User: The target is the preprotein translocase subunit SecB from Bacteroidia.

Target sequence: MEEQDKLESGFQINNMILLESSFKRINNVSFGDNIGNDLSINVDVNVKDKTIIVAEEVSVVQKFQETEQVNIKVKMVGIFDVIGNSTITDLNEFGRVNGAAIIFPYIREHITNLSLKGGIGPILLPPVNFTKLKQE

Starting minibinder: HEYSPAELARIRKRAFDRIVLLSRKLRATREMLAEDPGNEALQVAVEVLKIQLNQAVAELLAAGGNTDGLEEEPDGIYTHSRYRLEEKLN

In silico complex, binder last:
């Protein structure tokens, strides 16, 4: 039985580029139970032919008692090619879901690194289901 | 380190295939950027693709290849012609 080339390569990940990395904190950061991290994710997808450019921006705003004390923004760009067998019906959707999901762990690690270097303890982003992410 | 002629031929083929792919991506990305010139992600993507293309050409040359079948652009990079790619695909 001929198995359709077992998904031998529907796409390639060719580049992951850090476009923006910013970390800002106030001098007197508070610790304790009243700290919250507000997460924001924005994904911008550009497609031409079989080339997909995905820009993913993640912002974390940490608040103590409703007052912002830490602000982190990381933006990365992934360059993808879709080749061979692809199960996604449009390339923009592939970029928004698969591309964003591939980029996200790199942003997660970078934000943890920034928060540790900033002396505020690690911030670890939760898992995200990009099939349910709606930005507007 | 010394490579056999067969090893060098495989390296040249891999480098040339990479040049073809990178040329397609660069052309597509330039077209995207032309439609949205202020897009920083597209601007960076173009510059990174140029660097990778130069690296692939250097790999080709280091393996004893040449630039036959490639076009030199005004900024000194070598690309694979879109004309040749479209004929192959069509």
């Amino acid at each position: 039985m001929e198995e359709q080339d077992k998904l031998e390569s529907g796409f390639q990940i060719n580049n992951m580029i850090l476009l923006e990395s910013s970390f800002k904190r106030i001098n007197n950061v508070s610790f304790g139970d009243n700290i919250g991290n507000d997460l924001s994710i924005n994904v911008d997808v550009n497609v031409k032919d079989k080339t997909i450019i995905v820009a993913e921006e993640v912002s974390v705003v940490q608040k103590f008692q409703e007052t912002e004390q830490v602000n982190i923004k990381v933006k990365m760009v992934g360059i993808f090619d879709v080749i061979g067998n692809s199960t996604i019906t449009d390339l923009n959707e592939f970029g928004r879901v698969n591309g964003a999901a591939i980029i996200f762990p790199y942003i997660r690690e970078h934000i943890t690194n920034l928060s540790l270097k900033g002396g505020i303890g690690p911030i670890l982003l939760p898992p995200v289901n990009f099939t349910k992410l709606k930005q507007e | 380190h010394e490579y056999s002629p067969a090893e060098l031929a495989r390296i040249r083929k891999r480098a040339f295939d990479r040049i073809v792919l990178l040329s397609r991506k660069l052309r597509a990305t330039r077209e995207m950027l032309a439609e949205d010139p202020g897009n920083e992600a597209l601007q960076v993507a173009v510059e990174v693709l140029k660097i990778q293309l130069n690296q692939a050409v250097a790999e080709l040359l280091a393996a004893g290849g040449n630039t036959d079948g490639l076009e030199e652009e005004p900024d000194g990079i070598y690309t694979h012609s879109r004309y040749r790619l479209e004929e192959k695909l069509n």

Every structure and effect here is a computed prediction, not a measurement.

If we make R84→G in the binder, do we lose affinity?

Reply: No, we are predicted to gain it, and this design becomes the running best. Neither arginine nor glycine at this loop position keeps a contact with the target. Elsewhere, binder N39 gains a hydrogen bond to target D44, so any effect is probably indirect.

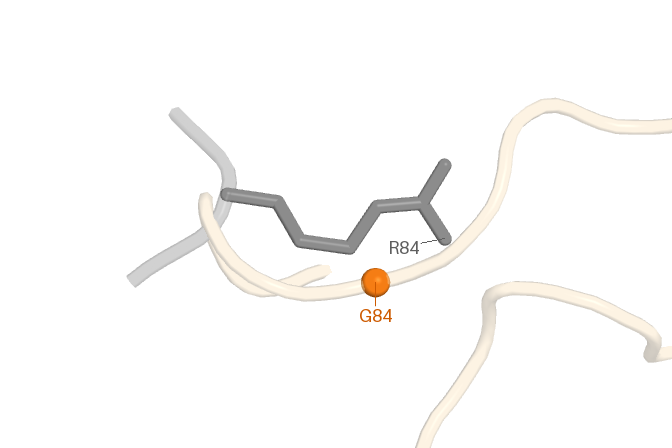
R84→G, with the old binder laid onto the new pose, the old residue gray and the new orange; target residues are blue in close-ups, but none is near enough here. These views use one predicted model apiece and draw its polar contacts as dashes; the description keeps to bonds found in a majority of the models.

User: True or false: R24→K + E35→K weakens binding.

Reply: True, predicted binding weakens, and the pair is dropped. Both positions lie in the binder's first helix and form no lasting target contact before or after. Binder Q52 loses its hydrogen bond to target N15, which may contribute, but neither swap can be singled out.

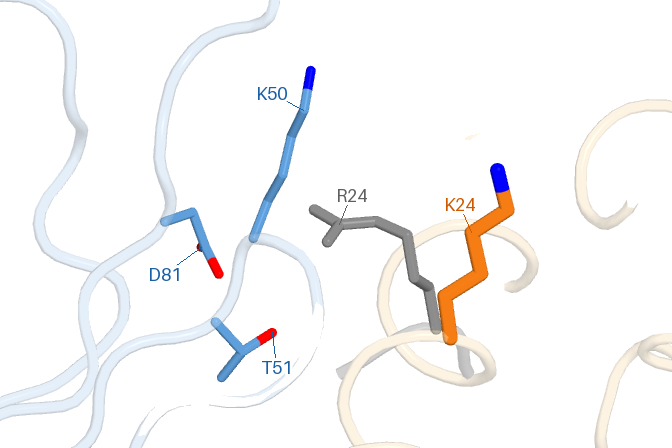
R24→K, with target K50, T51 and D81.

User: What happens to binding with L22→N + I51→R?

Reply: It goes up in the prediction, and both swaps join the running best. Position 22 in the first helix and position 51 in the second each trade a hydrophobic side chain for a polar one. Neither engages the target steadily in either form, so the contacts leave the gain unexplained.

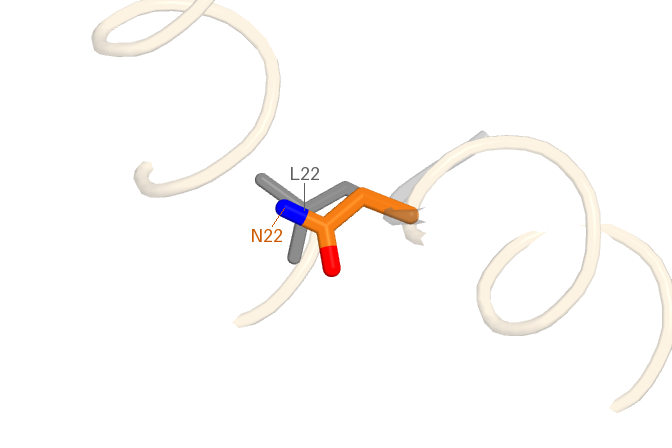
L22→N, with no target residue near enough to draw.

User: What does L21→H + A41→M do to binding?

Reply: Decline, predicted to be large, so neither swap stays. In the first helix, L21 grazes target D81, and histidine loses that touch. In the second, A41 rests on target V77, while methionine also reaches L19, A55 and K75. The longer side chain may crowd a spot that suits alanine, though the histidine could also be responsible.

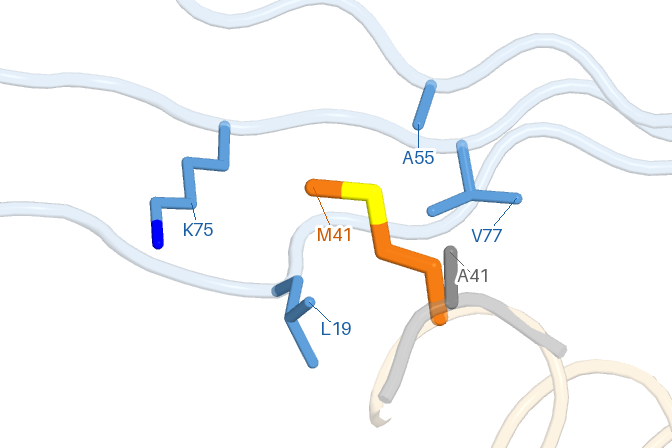
A41→M, with target L19, A55, K75 and V77.

User: Verdict on N39→Y + V44→M?

Reply: Detrimental to predicted binding, so the running best stands. Tyrosine at loop position 39 keeps the hydrogen bond to target D44 and adds packing against it. Methionine in the second helix meets target I17 and L19, as valine does. Binder A41, however, loses touch with target V77, suggesting that the added bulk shifts this end of the helix.

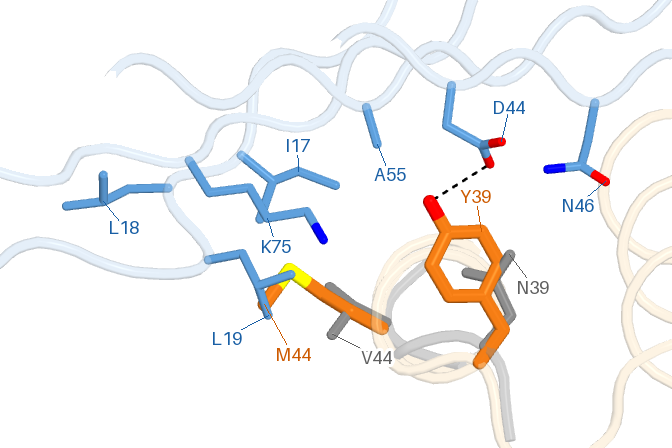
N39→Y + V44→M, with target residues including I17, L19 and D44.

User: If we make A28→W + V48→M, do we lose affinity?

Reply: Yes, predicted affinity falls sharply, and both are discarded. In the running best, A28 in the first helix lies against target K48, and V48 in the second against target I17. The variant cannot be placed reliably on the target, so its contacts are unknown. Both replacements are larger, which makes crowding plausible.

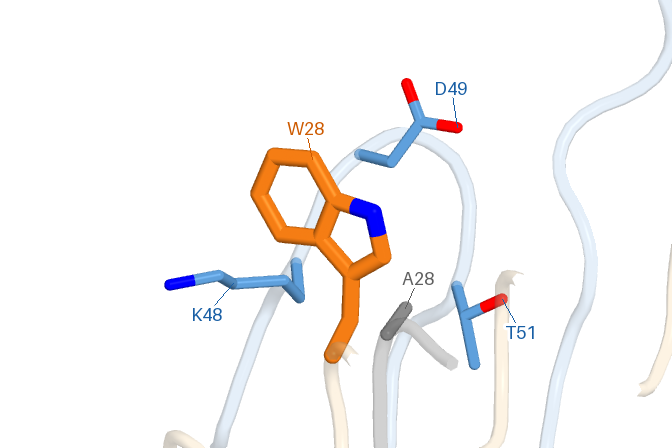
A28→W, with target K48, D49 and T51.

User: True or false: A28→D + R30→Q makes a weaker binder.

Reply: False; modelled binding barely shifts, and the running best is unchanged. Aspartate keeps alanine's contact with target K48 and adds packing and a hydrogen bond with T51. It also brings a negative charge near target D49, which may cancel the benefit. Position 30, on the same helix, has no steady partner either way.

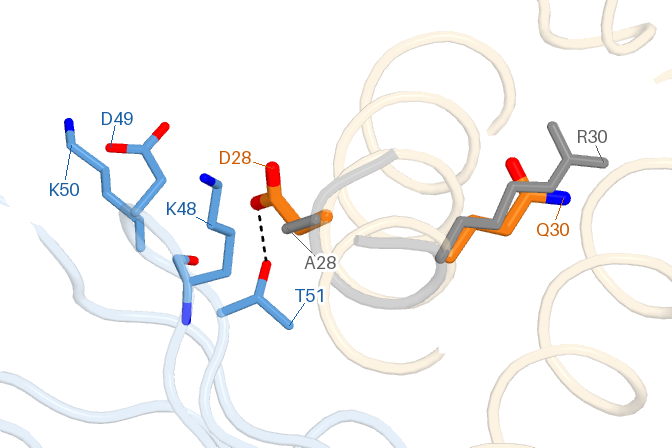
A28→D + R30→Q, with target K48, D49, K50 and T51.

User: What happens to binding with L42→T + A45→L?

Reply: It is expected to drop steeply, so the pair is left out. Both sit in the second helix, where L42 leans on target N46 and I53, and A45 fits against I53 and I79. No dependable binding arrangement emerges for the variant. Threonine offers less hydrophobic surface and leucine needs more room than alanine, so either could spoil the fit against these strands.

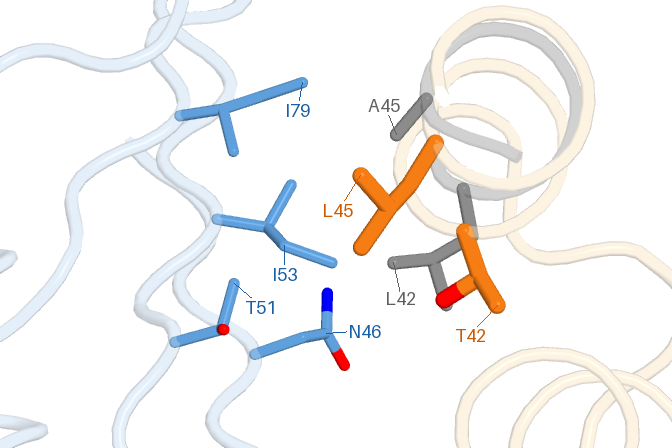
L42→T + A45→L, with target N46, T51, I53 and I79.

User: Give me a verdict on the effect of L42→P + R82→Y.

Reply: Decline, as computed, and neither is kept. Proline only brushes target N46 and I53, where leucine packs, and binder L49 loses contact with target I79. Loop position 82 has no stable contact before or after. New salt bridges, from binder E35 to target K48 and binder E40 to target K75, apparently fail to compensate. Proline's short reach and tendency to distort helices make it a suspect, though it is not tested alone.

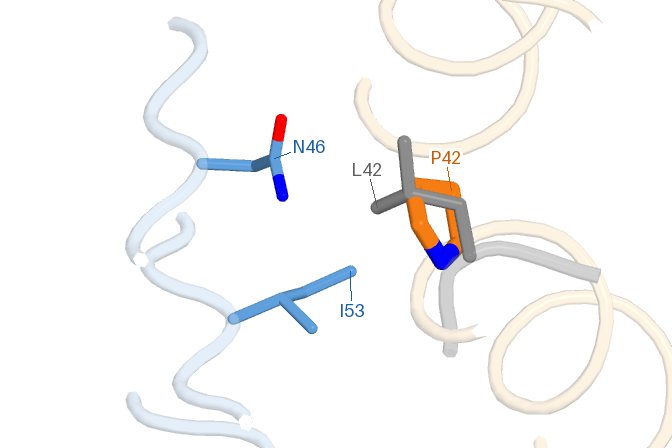
L42→P, with target N46 and I53.

User: Verdict on A28→N?

Reply: Neutral in the prediction, so alanine stays. Asparagine still meets target K48, and it adds packing and a hydrogen bond with T51. That bond may only repay the cost of taking the polar group out of water.

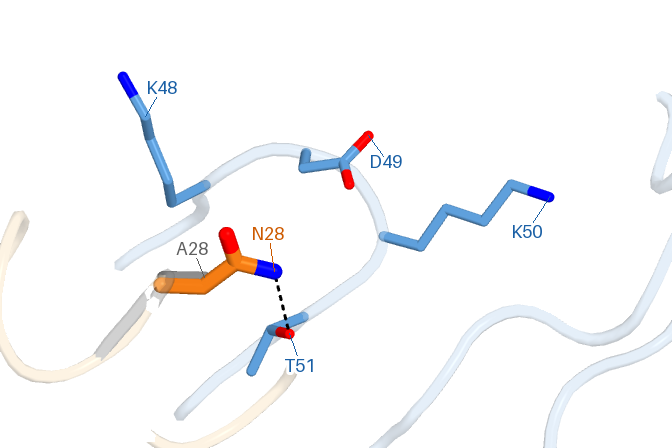
A28→N, with target K48, D49, K50 and T51.

User: If we make A28→M + L42→F, do we lose affinity?

Reply: Yes, computed affinity falls a long way, and the running best holds. Methionine extends beyond target K48 to D49 and T51, while phenylalanine keeps leucine's partners, N46 and I53. Binder K25 gains contact with target N14 and binder E35 forms a salt bridge to target K48, but binder N39 loses its bond to target D44. The larger side chains may strain the fit despite the added contacts.

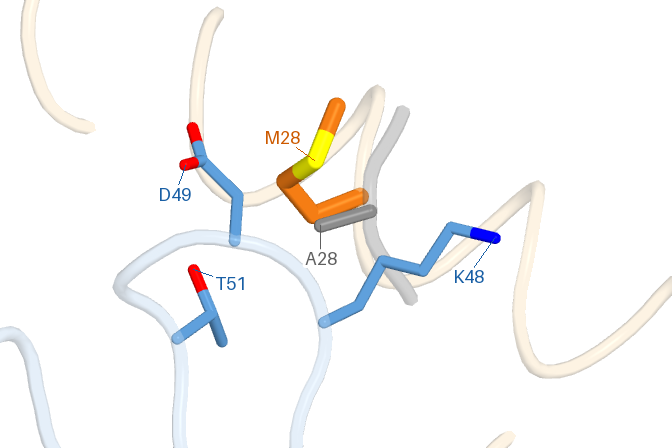
A28→M, with target K48, D49 and T51.

User: True or false: A28→F weakens binding.

Reply: True, it is predicted to be weaker and is not kept. Phenylalanine touches target D49 as well as alanine's partner, K48. This swap stands alone, and since aspartate and asparagine are tolerated, it suggests that a large hydrophobic group suits this charged patch poorly. The tryptophan and methionine designs are consistent with that reading.

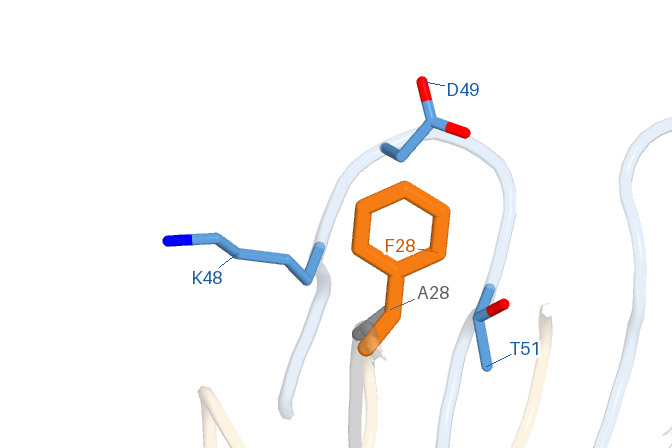
A28→F, with target K48, D49 and T51.

User: What happens to binding with R24→Y?

Reply: It is expected to stay put, so R24 remains. Arginine has no settled target contact here, whereas tyrosine reaches from the first helix to lie against target D49 and hydrogen-bond to the backbone of K50. These contacts with the target's loop seem to add little.

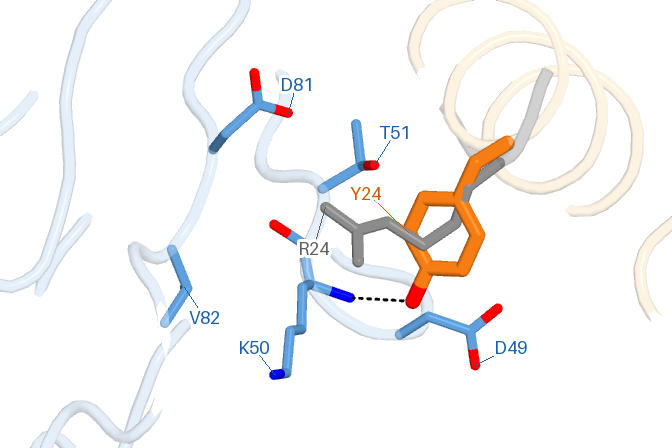
R24→Y, with target D49, K50, T51, D81 and V82.

User: What is the binding consequence of T29→V + V46→I?

Reply: None, by the prediction, and neither is carried forward. Valine resembles threonine in shape and keeps the first helix's contact with target I53, so the hydroxyl appears dispensable. Binder position 46, in the second helix, makes no lasting contact with either side chain.

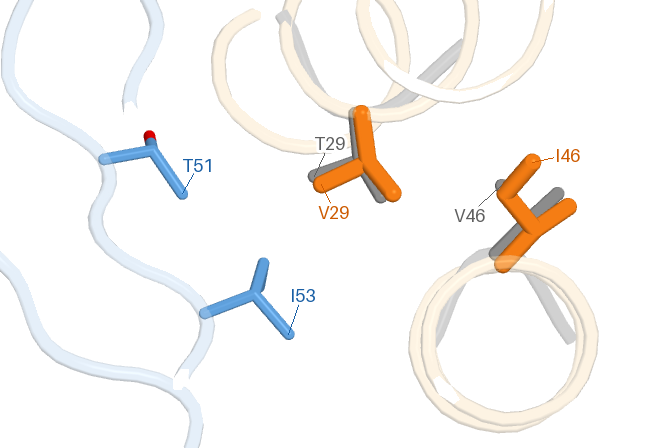
T29→V + V46→I, with target T51 and I53.

User: Verdict on A28→S?

Reply: Neutral for modelled binding, so the running best keeps alanine. Serine preserves the packing against target K48 and adds a hydrogen bond to D49. Again, a compact polar residue seems to fit without offering an advantage.

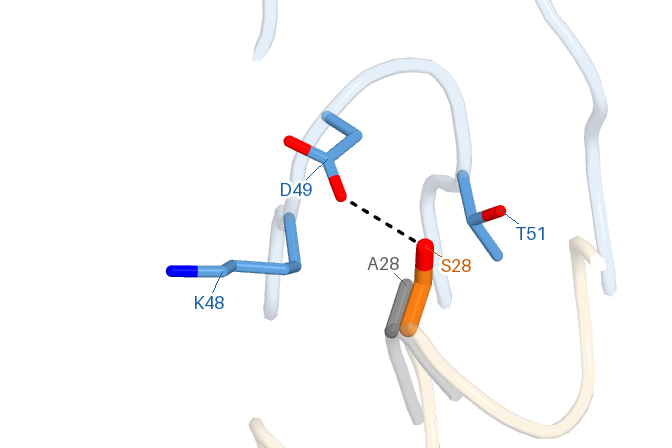
A28→S, with target K48, D49 and T51.

User: If we make K25→A, do we lose affinity?

Reply: No, predicted affinity rises, and the swap joins the running best. Lysine in the first helix presses against target D81, while alanine only skims T51 and D81. Its neighbors now engage: binder L21 meets target I83, binder N22 hydrogen-bonds to target N14, and binder R24 rests on target K50. Binder N39 loses its bond to target D44. Removing the long side chain may let this stretch of helix settle closer.

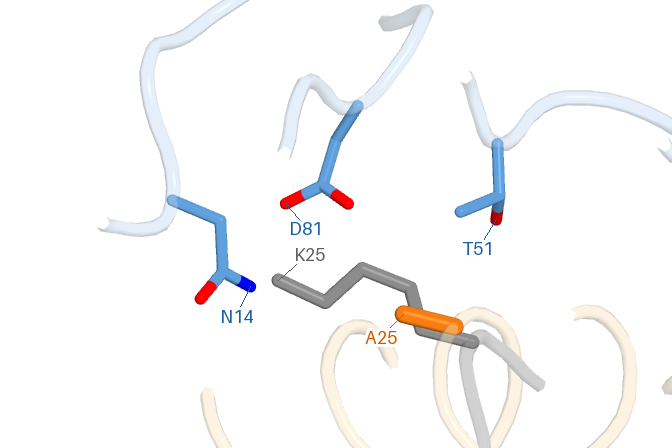
K25→A, with target N14, T51 and D81.

User: True or false: E31→D makes a weaker binder.

Reply: False; predicted binding hardly moves, and E31 stays. The shorter aspartate in the first helix still touches target K48 but loses the salt bridge, and binder L21 loses contact with target I83. Aspartate also avoids glutamate's closeness to the negative charge of target D49, so the changes may offset each other.

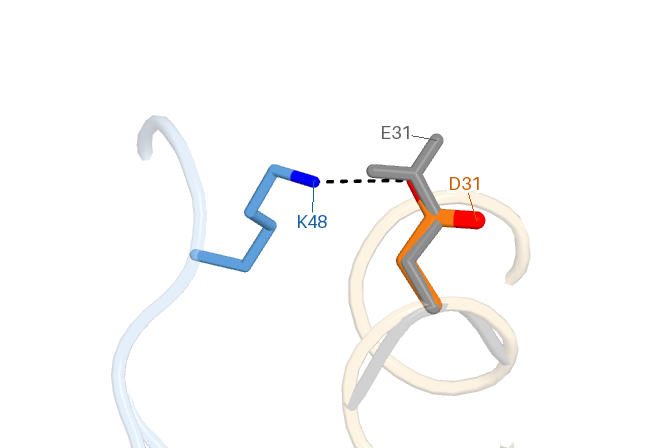
E31→D, with target K48.

User: Which design is best overall?

Reply: The one carrying L22→N + K25→A + I51→R + R84→G, which is predicted to bind far better than the start and has a confidently modelled interface.

Final sequence: HEYSPAELARIRKRAFDRIVLNSRALRATREMLAEDPGNEALQVAVEVLKRQLNQAVAELLAAGGNTDGLEEEPDGIYTHSRYGLEEKLN

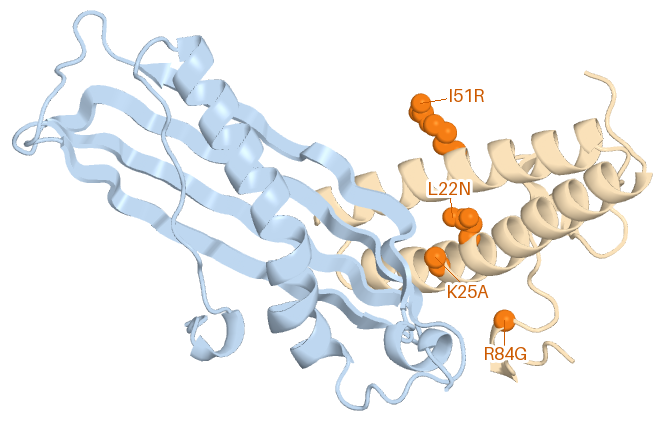
The final complex, with the target pale blue, the binder pale orange and side chains that differ from the start as orange spheres.

User: What does this target want from a binder?

Reply: The predictions favor two helices fitted closely against its strands, mainly through aliphatic side chains. On the first, binder M32 spans target N46, V47, K48, T51 and I53. On the second, A41 meets target V77, while L42, A45 and L49 cover target I53 and I79, and V44 and V48 cover the patch at target I17 and L19. Polar amides complete the interface, with binder N22 bonding to target N14, and binder Q52 to N14 and N15.

They also favor alanine over lysine at binder position 25 and a compact residue at 28, where extra hydrogen bonds bring no clear gain. Either acidic residue serves at 31. Avoid large hydrophobic groups at 28. Enlarging 41, 44, 45 or 48, or replacing L42, also looks risky, although that evidence comes only from paired swaps.